# Nanobody variants against the UPF0235 protein Meso_3232

The target was Meso_3232, a small UPF0235 family protein from Alphaproteobacteria. The site comprised a strand with accessible backbone groups, the loop of mostly small residues that follows it, and a neighbouring helix with the loop leading into it.

Target sequence: MPPSSWSRRSKNGIEIFVRLTPKSSSDAIEGVTEGPDGQAFLKARVRAIPEAGKANEALERLLASALGVPRRDVAVSSGAASRRKTVSITGDAAPLIASLDTIAEKRQGGGASAET

Starting nanobody (VHH, 124 residues): QVQLVESGGGLVQPGGSLRLSCAASGFTFSSYNMNWVRQPPGKGLEWVSGINYKGSYITYADSVEGRFTIIRDNDKKMVYLQMTSLKTEDTAVYYCARESDDDDEEPEGGYVVEGQGTQVTVSS

Nothing was measured in a laboratory, so every structure and outcome here is a computed prediction. Numbering is sequential along each chain, with no antibody scheme applied. Each mutant was made from the running best and compared with it, and all substitutions were in the binder.

## The aromatic contacts and the start of CDR3

The first mutant, Y32F, removed the hydroxyl from a CDR1 tyrosine that rested against target A81. In the prediction, it seemed to bind about as strongly as the starting design, which remained the running best. The phenylalanine kept the contact with A81, suggesting that the ring did the work and the hydroxyl added little.

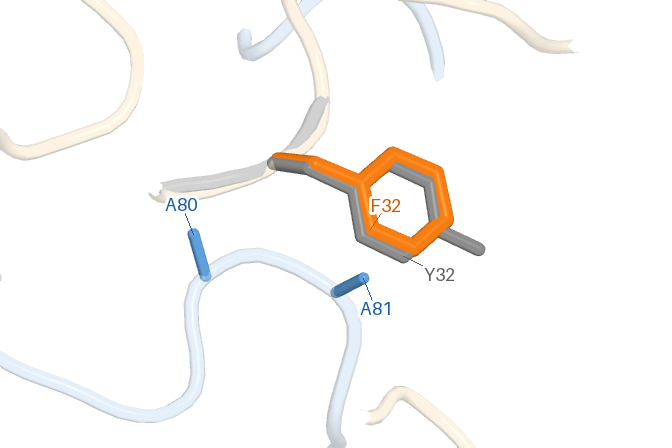
Y32F beside target A80 and A81, with the old side chain in gray, the new one in orange and target residues in blue. Each close-up shows one of several predicted models, with close polar atoms joined by dashes; the discussion ignores those that don't recur across predictions.

Y53V put a short, branched side chain into CDR2. The tyrosine had lain across target G53, N56, E57, E60 and A80, hydrogen bonding to E60 and the E57 backbone. Predicted engagement of the target waned sharply, and the mutant could not be placed with confidence. Valine probably lacked the reach to cover this surface, and its side chain could supply neither hydrogen bond.

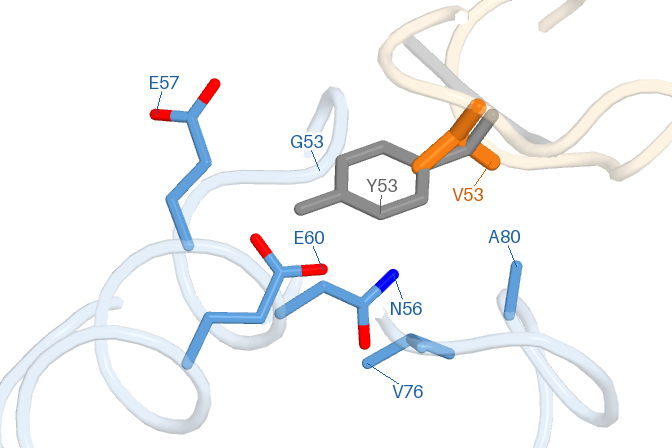
Y53V laid onto the earlier design's pose, with target G53, N56, E57, E60, V76 and A80.

Next came D101G, which removed a CDR3 aspartate that sat against target A81. Modelled binding was enhanced, and the substitution was carried forward. Glycine only grazed A81, but its neighbour D102 gained a main-chain hydrogen bond with that residue, along with packing and a hydrogen bond to target S82. Binder D103 lost its hydrogen bond to the target R83 backbone, and binder E108 its salt bridge to target R8. Glycine's small size and backbone freedom may have let D102 settle against the target loop.

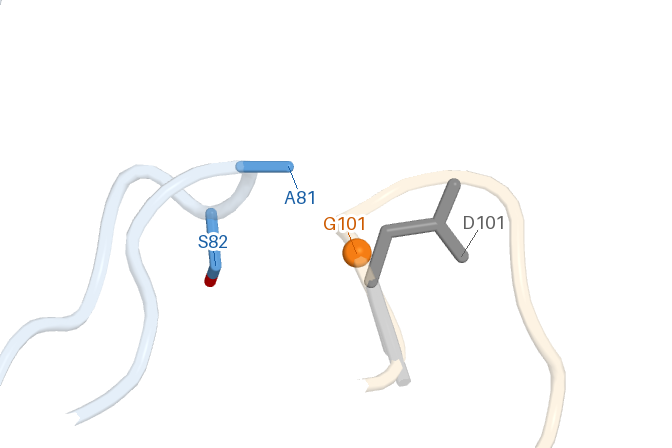
D101G next to target A81 and S82.

Y53D replaced the ring lying on the target helix, and its hydrogen bonds to E57 and E60 there, with a short carboxylate. Predicted affinity turned out far lower, and no reliable binding mode emerged. Lost packing was the likely cause, perhaps compounded by a negative charge near two target glutamates.

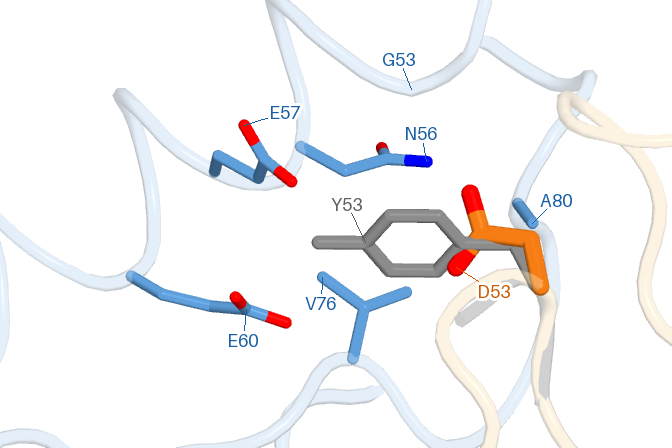
Y53D superimposed on the earlier design's pose, near target N56, E57, E60 and A80.

## CDR1 and the target's loops

S30A+N33Y changed two CDR1 residues. S30 had only brushed target A52 and G53, whereas N33 hydrogen bonded to the backbone of target S77. Of the two designs, the running best was by far the better predicted binder. The mutant had no dependable placement on the target. A bulky tyrosine may not have fitted where asparagine met the strand, although neither substitution was tested alone.

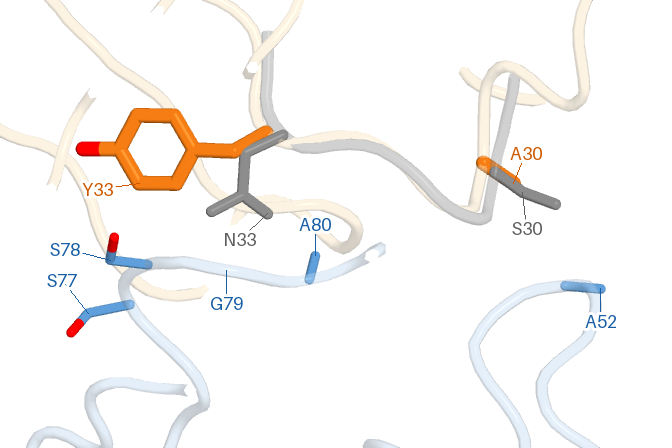
S30A+N33Y with target A52 and S77 through A80.

S31I+Y32F replaced a serine that hydrogen bonded to the backbone of target A52, and again trimmed the ring beside target A81. This mutant appeared in the model to bind much less strongly than the running best. Isoleucine lay against target E51 and A52 without the hydrogen bond, F32 kept its contact, and binder D102 lost a salt bridge to target R83. Since Y32F alone had been neutral, S31I was the likelier cause, though that earlier comparison predated D101G.

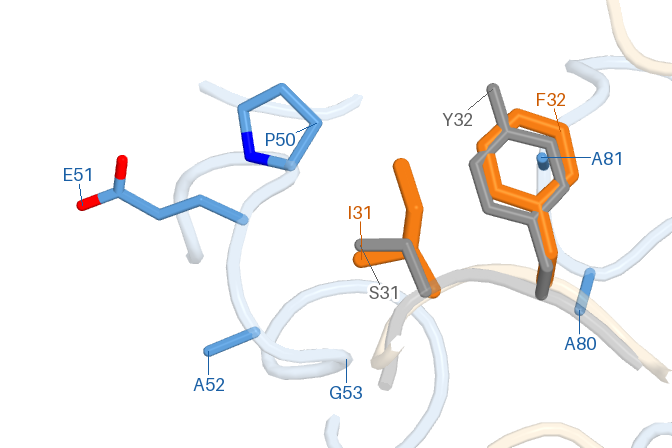
S31I+Y32F with target P50 through G53, A80 and A81.

S31L changed the same serine alone, removing the hydroxyl from the residue bonded to target A52. Computed engagement waned. Leucine contacted target A81 instead, and this nonpolar contact apparently did not repay the lost hydrogen bond.

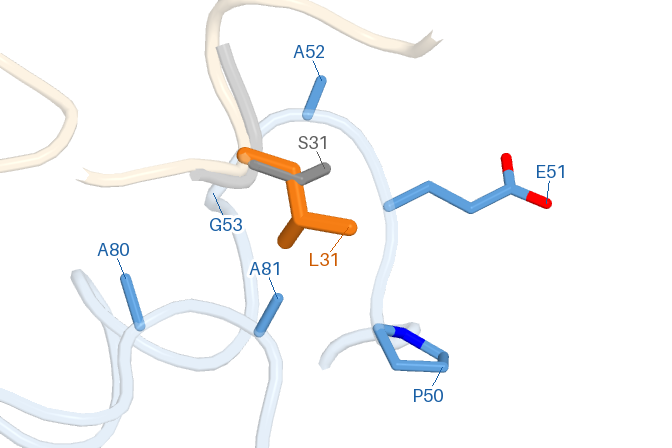
S31L among target P50 through G53, A80 and A81.

## CDR3 and the contacts around the target strand

E106P concerned a CDR3 glutamate that had no persistent contact with the target. Predicted binding was enhanced, and E106P joined D101G in the running best. The proline made no lasting contact either, so the contacts did not explain the gain. Proline restricts the backbone and may have steadied the loop, or removing a charge may have eased repulsion within this very acidic stretch.

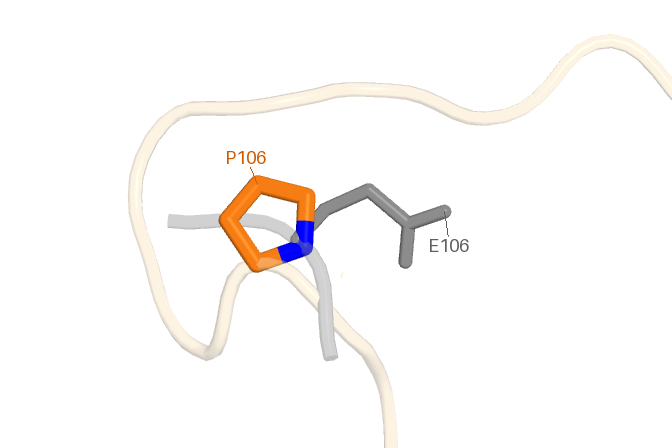
E106P, with no target residue close enough to be drawn.

Y57L+G101A altered a CDR2 tyrosine lying on target A75, S77 and S88, together with the glycine that skimmed target A81 and S82. Modelled affinity came out far lower. Leucine kept A75 and S77 but lost S88, while alanine pressed against A81. Binder D102 lost its packing on target S82 and its hydrogen bonds to the A81 and R83 backbone, and the starting design's bonds from D103 to target R83 and from E108 to target R8 returned. This reversal suggested that even a methyl group at 101 could shift the loop, but the penalty could not be divided between the two substitutions.

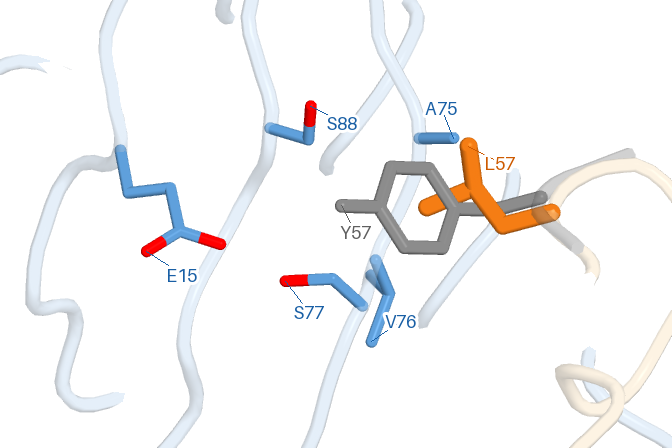
Y57L with target E15, A75, V76, S77 and S88.

Y32Q exchanged the ring against target A81 for a flexible amide. Between this mutant and the running best, the prediction strongly favored the running best. Glutamine scarcely reached A81, and binder D102 again lost the same contacts with target A81, S82 and R83, although binder P107 gained one with target R84. Taken with Y32F, this suggested that an aromatic ring at 32 both covered A81 and helped support CDR3.

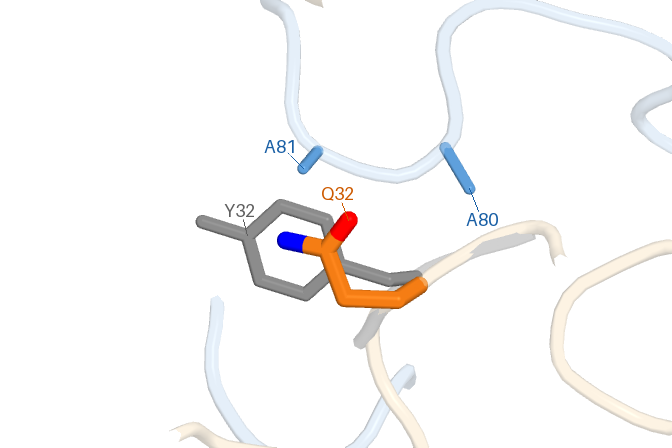
Y32Q beside target A80 and A81.

## The target helix and its approach loop

S31Y placed a large side chain, still bearing a hydroxyl, where serine had bonded to the target A52 backbone. The modelled mutant seemed to bind far less strongly than the running best. Yet tyrosine packed against target P50, E51 and A52 and hydrogen bonded to the backbone of the first two, so its new contacts did not explain the drop. Like isoleucine and leucine, it lost the bond to A52, which pointed to a need for a small residue making that particular bond.

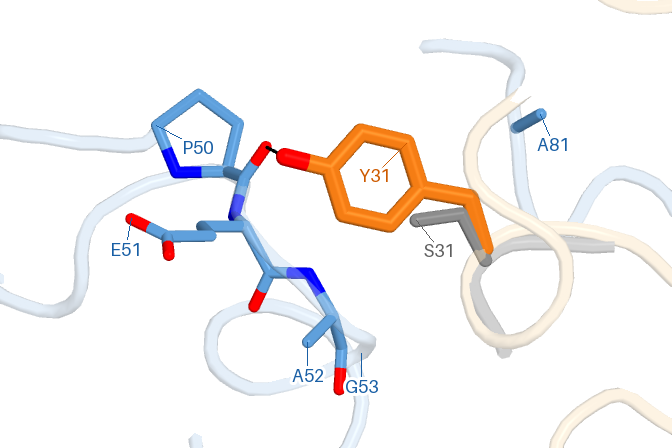
S31Y with target P50 through G53 and A81.

Y53K put a positive charge in place of the tyrosine that packed and hydrogen bonded at target E57 and E60. Predicted engagement fell steeply, and the binder's position was left uncertain. Lysine can pair with glutamate, but a flexible chain was presumably no substitute for a broad, rigid ring.

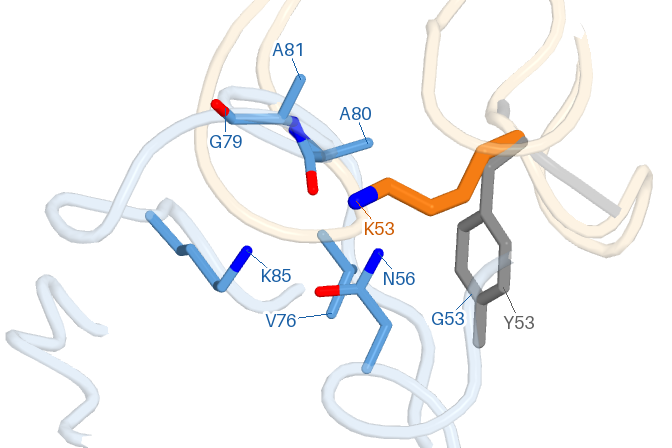
Y53K laid onto the earlier design's pose, near target G53, N56, V76, G79 through A81 and K85.

## Charged and polar positions in CDR3 and CDR2

E108R reversed the charge of a glutamate that, in the running best, lay against target R84 and formed a salt bridge with it. Computed binding was essentially unaffected, and the substitution was not kept. Arginine rested on target K85 instead. Either the salt bridge was worth little, as is common for exposed ion pairs, or the new packing compensated for it.

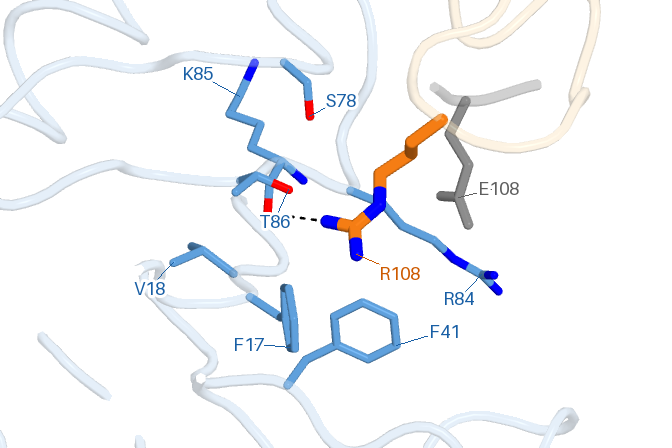
E108R with target F17, V18, F41, S78 and R84 through T86.

Y53R offered a planar, charged guanidinium in place of the ring spanning the target helix and A80. Predicted affinity proved far lower, with no trustworthy complex to inspect. As with lysine, a charge complementary to the helix apparently could not replace the tyrosine's fit.

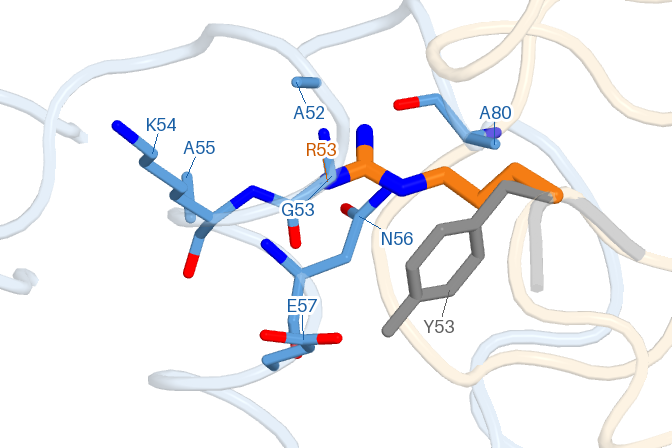
Y53R superimposed on the earlier design's pose, with target A52 through E57 and A80.

N52L swapped a CDR2 asparagine, hydrogen bonded to the backbone of target V76, for a nonpolar residue of similar size. Of the pair, the running best was expected to be much the better binder. The mutant found no convincing position, plausibly because leucine would cover a polar backbone group without satisfying it.

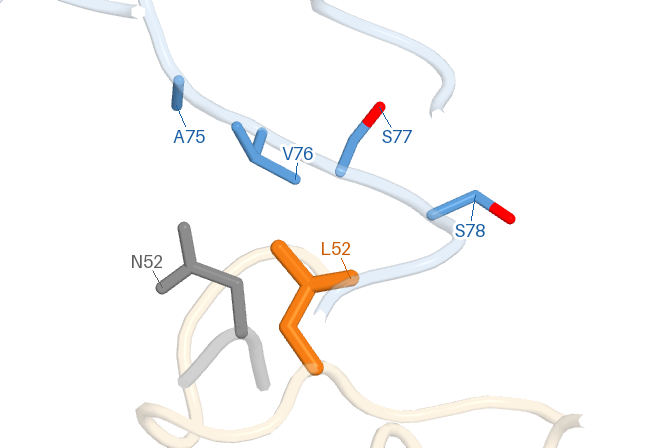
N52L beside target A75 through S78.

Y53N tested a small, neutral amide where tyrosine had packed on the target helix and bonded to E57 and E60. It appeared to bind much more weakly than the running best in the prediction, again without a reliable pose. Hydrogen-bonding ability was probably insufficient without the ring's reach and surface.

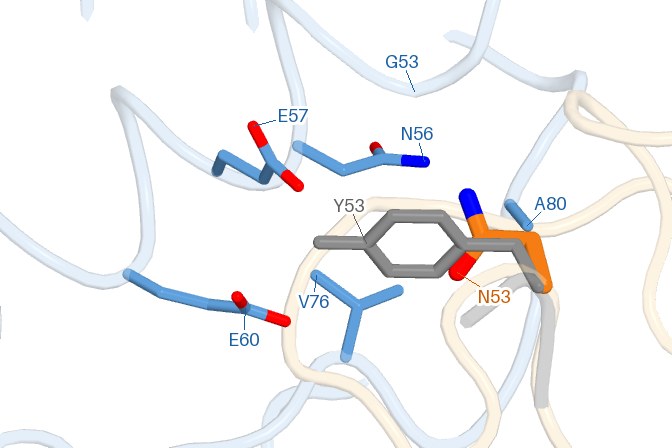
Y53N laid onto the earlier design's pose, among target G53, N56, E57, E60, V76 and A80.

E105P+Y111L changed two CDR3 residues, neither in sustained contact with the target. Predicted engagement intensified, and both substitutions were kept. Neither new residue held a target contact, so the effect was presumably indirect. A further proline and one less charge may have favored the bound loop shape, but the leucine could equally have contributed.

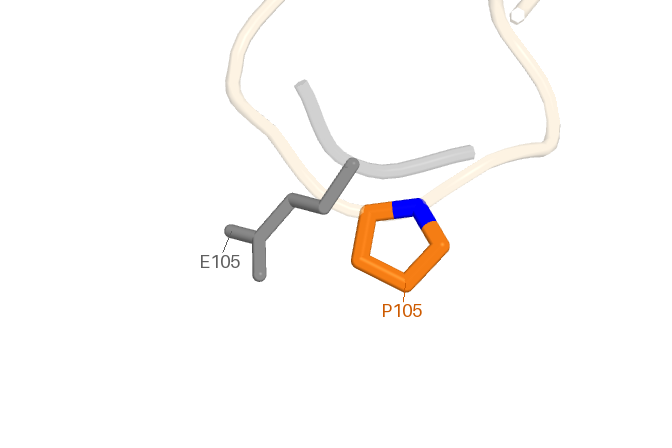
E105P, with no target residue near enough to be shown.

## What the target wants from a binder

The best design overall carried D101G+E105P+E106P+Y111L. It was predicted to bind far better than the start, with a confidently modelled interface.

Final sequence: QVQLVESGGGLVQPGGSLRLSCAASGFTFSSYNMNWVRQPPGKGLEWVSGINYKGSYITYADSVEGRFTIIRDNDKKMVYLQMTSLKTEDTAVYYCARESGDDDPPPEGGLVVEGQGTQVTVSS

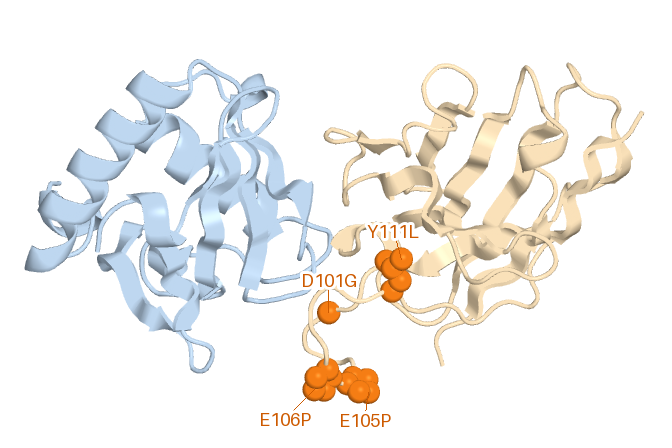
The whole final complex, with the target in pale blue, the binder in pale orange and side chains that differ from the start as orange spheres.

The predictions most consistently favored tyrosine at binder position 53, covering the target helix and hydrogen bonding to E57 and E60 there. They also favored small polar residues that met the target's backbone: S31 at A52, N52 at V76 and, less certainly, N33 at S77. Position 32 called for an aromatic ring against target A81, with or without a hydroxyl. Binder Y57 on the target strands, K54 paired with target E60, and E99 bonded to the target G79 and A80 backbone also lined the interface, though none was varied alone.

In CDR3, the predictions favored glycine at 101, with D102 engaging target A81 through R83, and a less acidic, more proline-rich loop, remembering that E105P was only tested with Y111L. Position 108 accepted either charge. They argued against aliphatic, small polar or charged replacements at 53, bulk at 31, loss of the ring at 32, and trading a hydrogen bond to the target's backbone for a hydrophobic side chain.